The target was a PPOX class F420-dependent oxidoreductase from Amycolatopsis, possibly a single domain of it: MAKNPTPRTLDEAALSAFIAEHTFGALATLKRDGRPHLSTVVYTWDPEAREIRISTTEERLKVKQLRNNPTASLYVSSADHWKFAVVEGKAELSEVTRTPDDGDRLYITLRAEKLYGTALDIA

The starting binder was a 92-residue minibinder: NNALEELIRFIQRIIRFLFKRGGGSSTDLLIRNFRPYTKVVLEYFKSKGLDFDESLVERIFFAIITEYLYDDKGYDEEDEEEEEEEEEEEEQ

A model of the two together, with the target as the first chain:
Amino acid sequence: MAKNPTPRTLDEAALSAFIAEHTFGALATLKRDGRPHLSTVVYTWDPEAREIRISTTEERLKVKQLRNNPTASLYVSSADHWKFAVVEGKAELSEVTRTPDDGDRLYITLRAEKLYGTALDIA
Amino acid sequence: NNALEELIRFIQRIIRFLFKRGGGSSTDLLIRNFRPYTKVVLEYFKSKGLDFDESLVERIFFAIITEYLYDDKGYDEEDEEEEEEEEEEEEQ
């Protein structure tokens, strides 16, 4: 039994499976001055397309920021924080669907230009 | 994957409905009142053959409510608008 477990990088398959097992992440977007903005998001993952999809409304600050600069990263962590994955890329915004009951809704799609993450296996 | 998207969208609609009933200004009422809707969601999807974990449903409710609570559009949007206005004035 290892006394000091060694961190390891996760390969693409492990990263995709980890992202698919989770639903919550921290989305990093950029303010006009380049300062990062972080928001909690609920997402889905399409492993074949390598895409994160987030349903939101047009008036959210993250949406305005992405219209100005599509650069984004999504950080996904295990509950104990010893395992994480990052989806890094540029976001695309869908057309806005306007309904009286559901607001001005759109999808943020973040295609993975880079996936990375590590695990530290703590018993 | 489509099932999880359906769940998220259904919860988003419930939260928006509750927010509008509260006059669109009090997210404290959302926090206090969402839990009975957790059972409604579970039963609805179970009738469609989808058996979601209750804890997952509750966490999705909480995350979406948090977006309404901590929507920083006022703070960051005002800062960004001020910076934009200053830049536009300089260009004019």

The site lay across several target strands, bearing Phe24, Val42, Arg53, Ser55, Arg105 and Tyr107. Around them were a loop containing Asp101 and Asp102, a loop and helix running from Arg60 to Gln65, and a turn at Arg32. All structures and outcomes here were computed, so they are predictions of binding rather than measurements. The starting design, which the model could not place confidently on the target, was the first incumbent, the best design so far on which each variant was built.

The first variant changed Arg9 to Asn and Ala63 to Val, and was expected to enhance affinity. A defined pose emerged. Asn9, in the binder's first helix, hydrogen-bonded to the target's Ser55, Arg105 and Tyr107, while Val63, in the third helix, rested against the target's Phe24, Thr40, Val41 and Val42. A neutral amide probably suited the neighbourhood of Arg105 better than another positive charge, and valine offered more nonpolar surface than alanine. Both edits were kept.

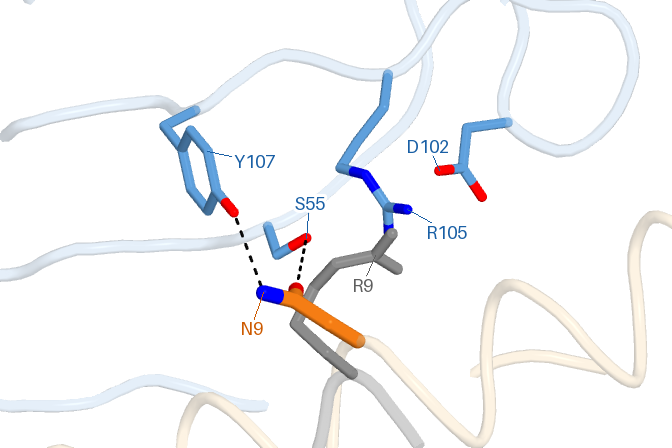
Arg9 to Asn beside the target's Ser55, Arg105 and Tyr107, with the old side chain gray, the new one orange and target residues blue. Here and below, any dashes link polar atoms that lie close in one sampled model; the text counts only contacts that most of the models share.

With Arg13 to Tyr and Asp71 to Leu, the modelled interaction got weaker and the pose became uncertain. Arg13 had formed a salt bridge with the target's Asp102. Asp71 had paired with the target's Arg60 and hydrogen-bonded to its Leu61 backbone. Neither uncharged replacement could supply a salt bridge, a likely reason for the decline.

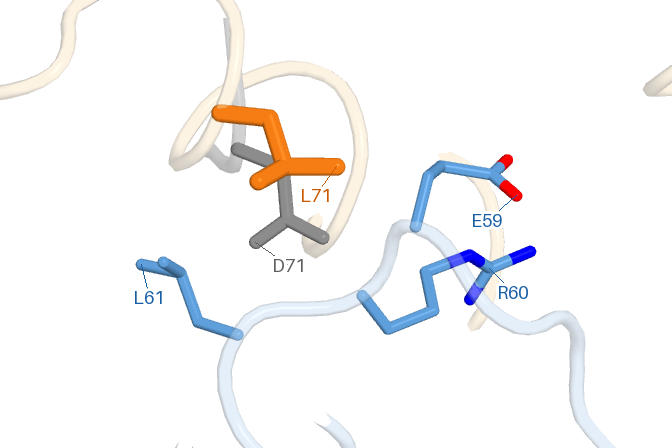
Asp71 to Leu near the target's Glu59, Arg60 and Leu61.

Ile8 to Val with Asp79 to Glu strengthened the modelled interaction, giving a new incumbent. Val8 touched the target's Val42 as isoleucine had, and position 79 lost a marginal contact with the target's Lys31. The smaller residue at 8 may have let the first helix settle: Leu4 reached Val42, although Val63 left it and Val41, and Glu5 and Gln12 gained hydrogen bonds to the target's Tyr107 and Arg105, respectively.

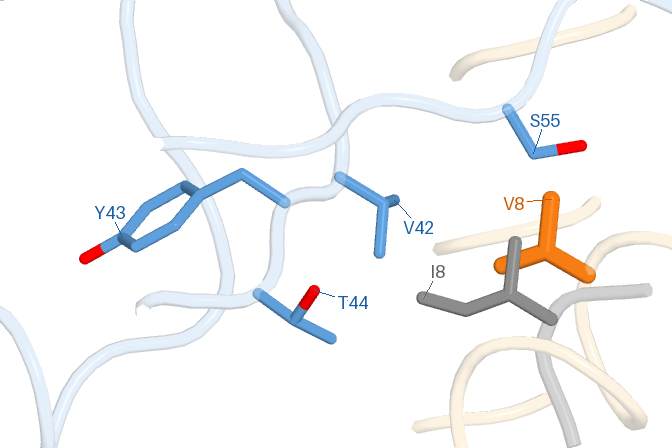
Ile8 to Val beside the target's Val42, Tyr43 and Thr44.

Glu67 to Asp and Tyr75 to Arg left predicted affinity about level, and the incumbent stayed. The shorter acid kept the salt bridge to the target's Lys62 and exchanged packing on its Arg60 for an ion pair. Position 75 only grazed the target with either side chain.

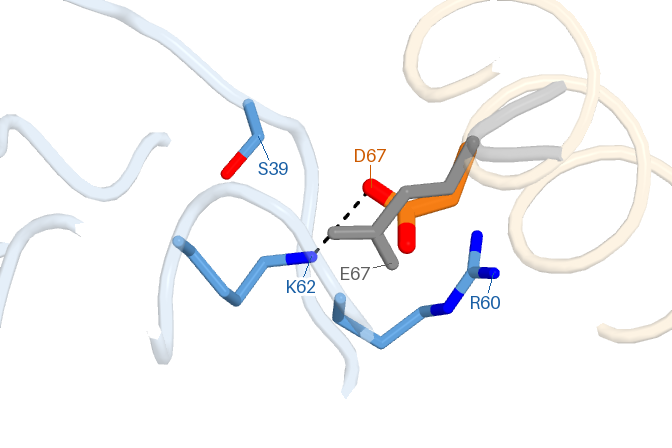
Glu67 to Asp near the target's Arg60 and Lys62.

Glu5 to Asp together with Leu56 to Phe was expected to reduce affinity. Asp5 still paired with the target's Arg53, but no longer packed on it or reached Tyr107. The binder's Asn9 and Gln12 also lost hydrogen bonds to the target's Arg105. Phe56 added the target's Thr23 to the existing Phe24 contact, evidently without compensating.

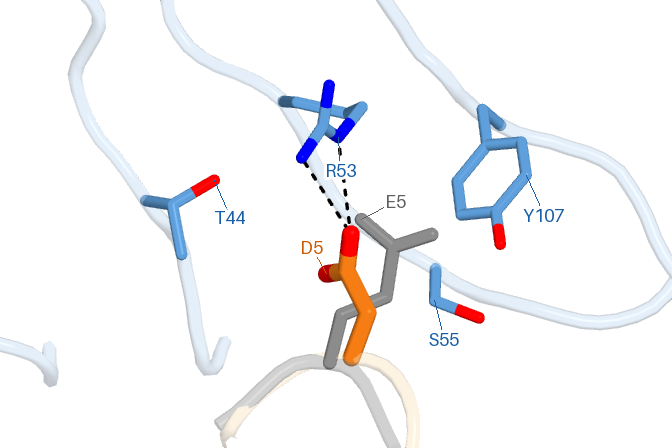
Glu5 to Asp beside the target's Arg53 and Tyr107.

A variant combining Lys39 to Asp, Glu54 to Pro and Arg59 to Gln was predicted to bind more tightly and became the incumbent. Positions 39 and 54 had no lasting target contact, and Gln59 lay on the target's Phe24 as arginine had. The pose shifted, bringing Arg13 against the target's Asp101 and costing Glu5 its hydrogen bond to Tyr107. These contacts did not clearly explain the gain.

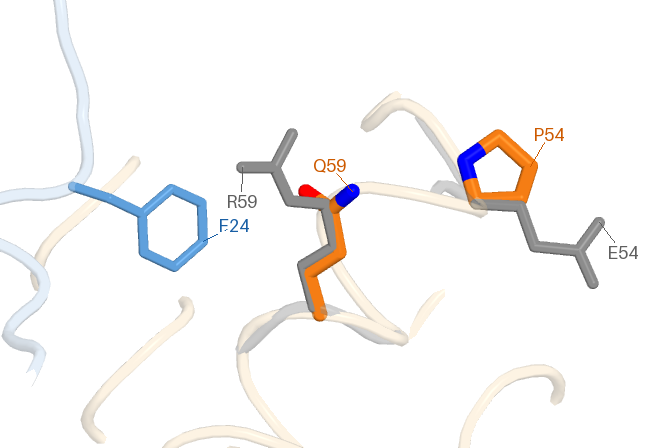
Arg59 to Gln and Glu54 to Pro, shown with the target's Phe24.

Glu84 to Gln and Glu87 to Gly made no appreciable difference to predicted affinity and were not retained. Position 87 was out of contact throughout. Gln84 gave up a salt bridge to the target's Arg32, suggesting that this ion pair, far along the acidic third helix, was dispensable.

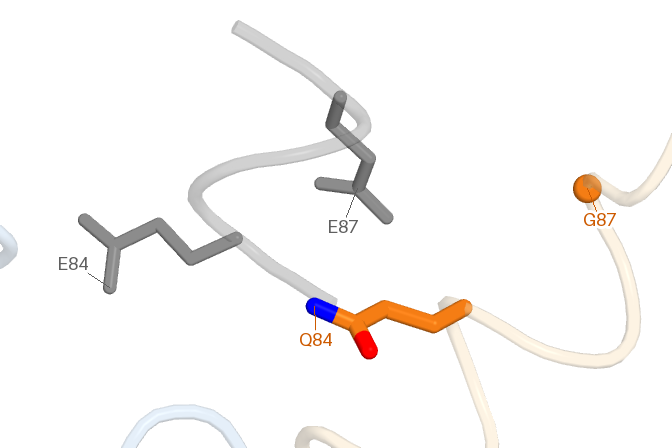
Glu84 to Gln and Glu87 to Gly, with the old binder laid onto the new pose and no target residue close enough to draw.

The modelled interaction became much weaker with Glu67 to Ala, Asp76 to Ser and Glu80 to Met. Ala67 kept only a backbone hydrogen bond to the target's Arg60, losing the packing there and the salt bridge to Lys62. Positions 76 and 80 had no stable contacts, making 67 the likeliest cause, though removing their charges near a basic surface could have contributed. New contacts from the binder's Tyr75 and Glu84 did not offset the loss.

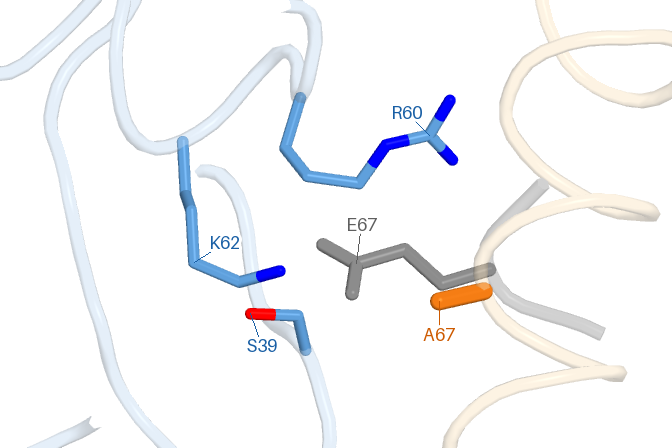
Glu67 to Ala near the target's Arg60 and Lys62.

Arg13 to Tyr, this time with Ile60 to Met, lowered the expected affinity. Tyrosine still leaned on the target's Asp101 and removed a like-charge approach to Arg105, but forfeited the salt bridge to Asp102, which seemed to matter more. Met60 preserved isoleucine's contacts with the target's Phe24 and Val42. Elsewhere, the binder's Leu4 left Val42, while its Arg16 and Tyr68 reached the target's Thr57.

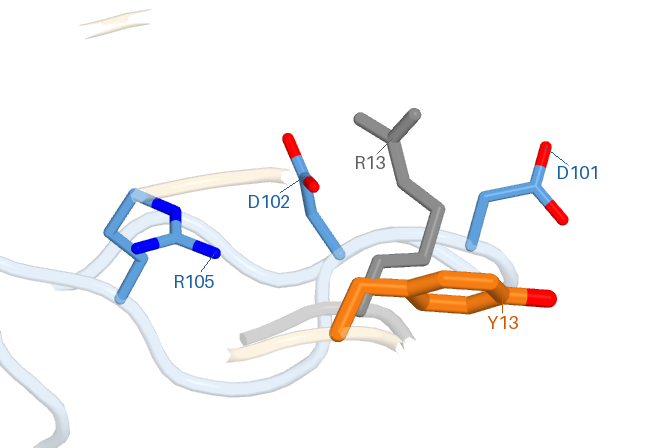
Arg13 to Tyr beside the target's Asp101, Asp102 and Arg105.

Pairing Glu5 to Asp with Glu77 to Met was expected to reduce affinity sharply. Again Asp5 held the salt bridge to the target's Arg53 but lost the packing on Arg53 and Tyr107, while position 77 lost only a faint touch on the target's Leu61. Two declines with Asp5 suggested that glutamate's extra methylene mattered, although the contacts hardly accounted for the size of this one.

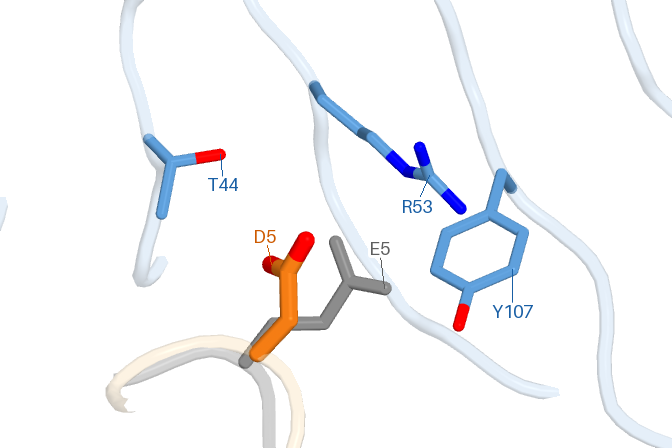
Glu5 to Asp near the target's Thr44, Arg53 and Tyr107.

Glu5 to Gln, Asn9 to Asp and Glu87 to Lys weakened the modelled interaction. Gln5 had glutamate's length without its charge, and lost both the salt bridge to the target's Arg53 and the contact with Tyr107. Asp9 traded hydrogen bonding and packing on the target's Arg105 for a salt bridge, and the binder's Gln12 lost a hydrogen bond to the target's Ser55. Lys87 remained out of contact, so the first-helix edits were the more plausible causes.

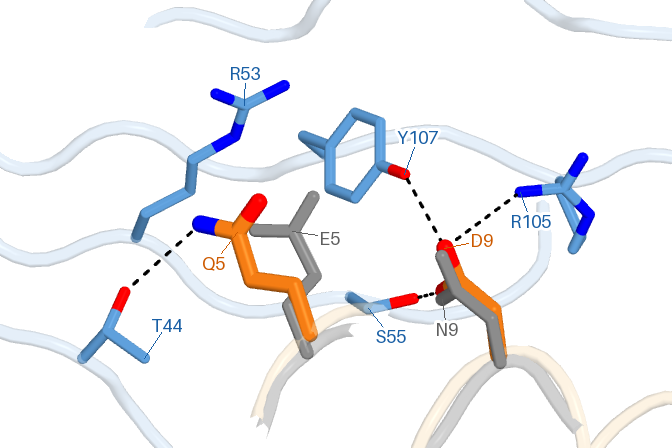
Asn9 to Asp and Glu5 to Gln among the target's Arg53, Ser55, Arg105 and Tyr107.

Predicted affinity hardly moved with Ile11 to Val, Gln12 to Asp and Glu67 to Asp, so the incumbent stood. Position 11 made no persistent contact. Asp12 replaced hydrogen bonds to the target's Ser55 and Arg105 with packing and a salt bridge on Arg105, perhaps an even exchange, while Asn9 lost its bond to Tyr107. Asp67 again held the target's Lys62.

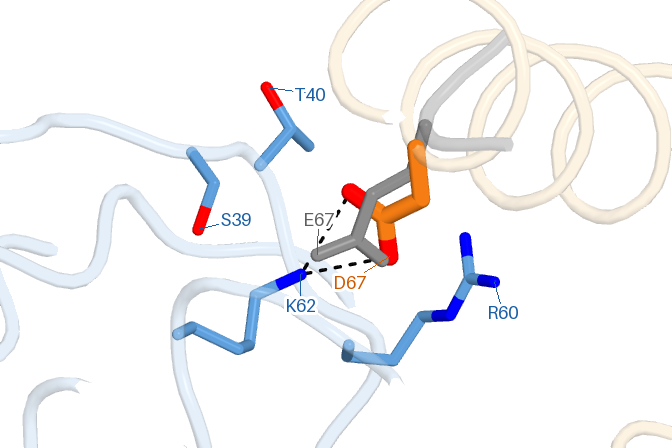
Glu67 to Asp with the target's Thr40, Arg60 and Lys62.

Leu4 to Val and Glu87 to Tyr also gave a comparable modelled interaction and were set aside. Leucine had spanned the target's Thr23, Val42 and Thr44, whereas valine reached only Thr44, and Tyr87 found no partner. A smaller nonpolar side chain apparently sufficed at position 4.

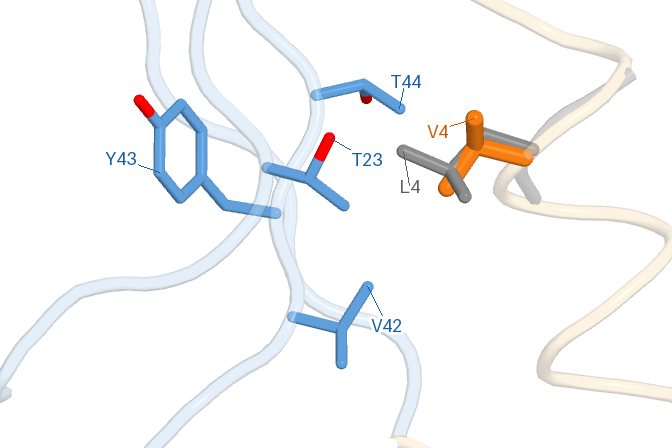
Leu4 to Val beside the target's Thr23, Val42 and Thr44.

Glu67 to Asp with Gly74 to His was expected to enhance affinity, and both edits were carried forward. Asp67 kept the salt bridge to the target's Lys62 but stopped packing on Arg60, and His74 just brushed the target's Leu61. The pose shifted: the binder's Val63 regained the target's Val41, Glu78 hydrogen-bonded to Gln65, and Glu81 approached the like-charged Asp33. Since earlier Asp67 variants had been neutral, replacing a flexible glycine within the helix may have helped, but neither edit was tested alone.

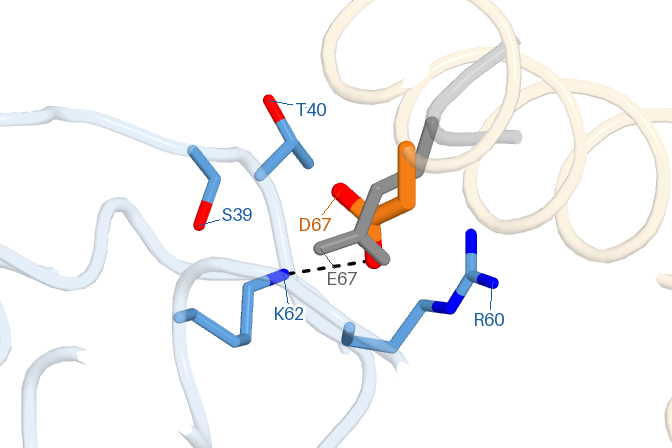
Glu67 to Asp near the target's Ser39, Arg60 and Lys62.

Leu4 to Asp, Glu5 to Ala and Tyr70 to Lys made the modelled interaction far weaker, leaving no reliable pose. The edits put a charge where leucine had covered the target's Val42, removed the acid that paired with its Arg53, and replaced a ring lying on its His37 and Leu61 with a cation. Any of these could have been damaging.

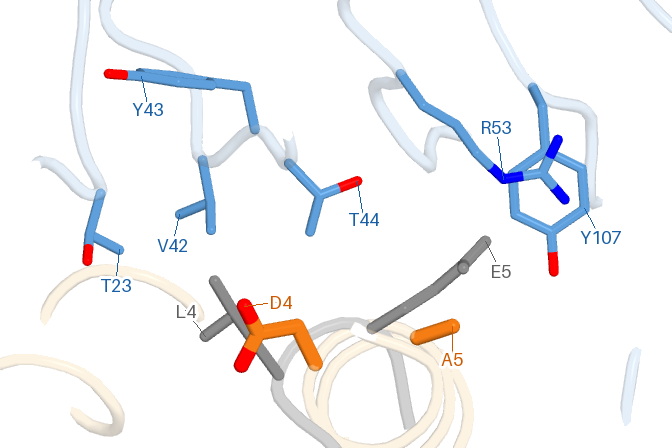
Leu4 to Asp and Glu5 to Ala, laid onto the earlier pose beside the target's Val42, Thr44, Arg53 and Tyr107.

Asn1 to Asp and Glu81 to Ile left expected affinity essentially unchanged and were not adopted. Position 1 lost a glancing contact with the target's Thr44. Ile81 packed on the target's Arg32 and no longer set a negative charge beside Asp33, but the binder's Glu77 now approached Asp33, possibly cancelling any benefit.

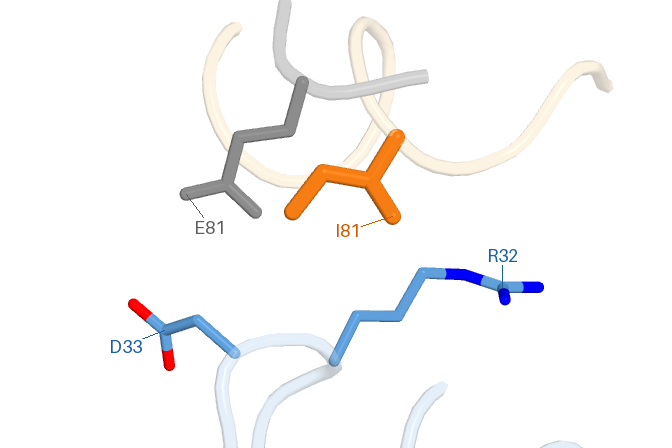
Glu81 to Ile beside the target's Arg32 and Asp33.

Exchanging acids, Asp71 to Glu and Glu78 to Asp, reduced predicted affinity. Glu71 reproduced aspartate's contacts with the target's Arg60 and Leu61. Asp78, however, left the target's Leu61 and Gln65 for a salt bridge with Lys31, and the binder's Glu85 lost its pairing with Arg32. The shorter reach at 78 was the more evident liability.

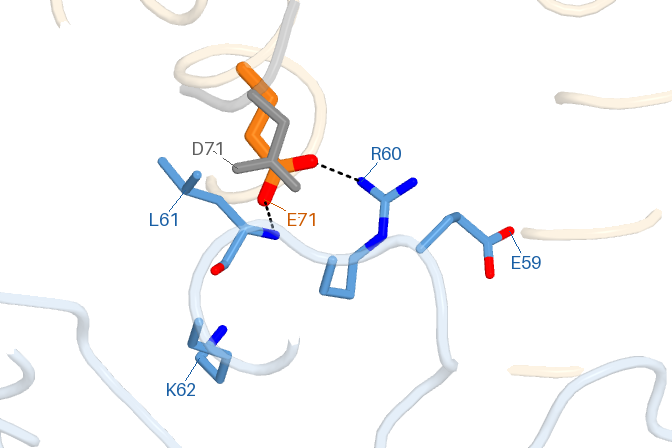
Asp71 to Glu with the target's Arg60, Leu61 and Lys62.

With His74 to Lys and Glu82 to Thr, the modelled interaction got weaker. Lys74 packed more fully on the target's Leu61, but Thr82 lost glutamate's packing on Arg32 and salt bridge to Lys64. The binder's Glu78 also released the target's Gln65, and Glu85 released Arg32, suggesting that this end of the helix had loosened.

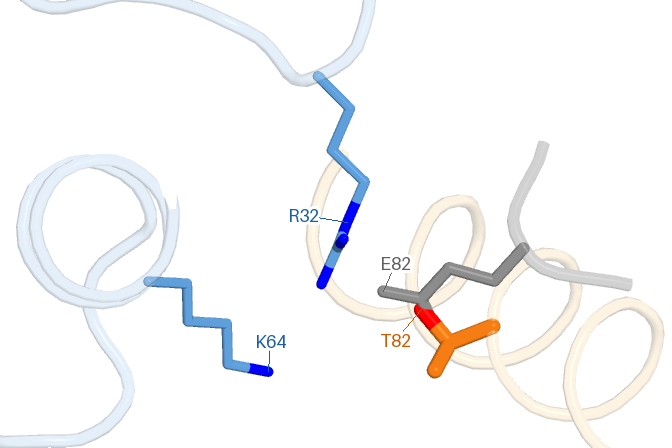
Glu82 to Thr near the target's Arg32 and Lys64.

The best design was therefore the incumbent established by Glu67 to Asp and Gly74 to His, which also carried Val8, Asn9, Asp39, Pro54, Gln59, Val63 and Glu79. It had a confidently modelled interface and was predicted to bind far better than the start.

Its sequence was: NNALEELVNFIQRIIRFLFKRGGGSSTDLLIRNFRPYTDVVLEYFKSKGLDFDPSLVEQIFFVIITDYLYDDKHYDEEEEEEEEEEEEEEEQ

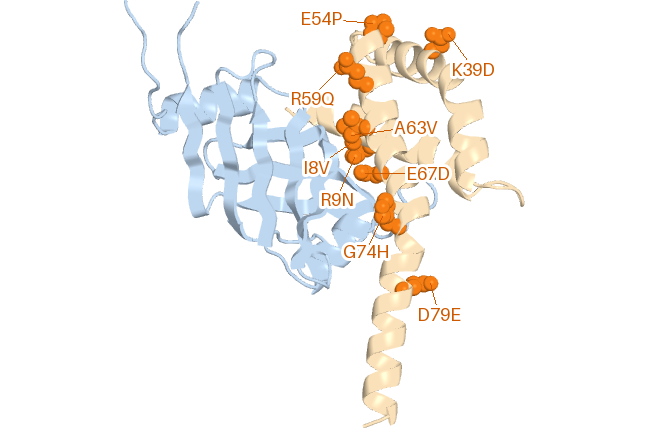
The final complex, with the target pale blue, the binder pale orange and side chains that differ from the start as orange spheres.

Although edits were always tested in groups, the predictions favored a consistent arrangement: a nonpolar centre flanked by matched polar groups. The binder's Leu4, Val8, Leu56, Ile60 and Val63 covered the target's Phe24 and Val42 patch, with valine tolerated at 4. Along the first helix, the preferred residues were glutamate at 5 for the target's Arg53 and Tyr107, asparagine at 9 and glutamine or aspartate at 12 for Arg105 and its neighbours, and arginine at 13 for Asp102, with Arg16 pairing with Asp104.

Along the third helix, the predictions favored acids at 67 and 71 for the target's Lys62 and Arg60, Tyr70 against His37 and Leu61, and glutamates at 78 and 82 reaching Gln65 and Lys64. Variants that shortened Glu5 or Glu78, put a charge at 4, or removed the charge at 5, 13, 67, 71 or 82 were all expected to bind more weakly. Positions 1, 81, 84 and 87 appeared free to vary.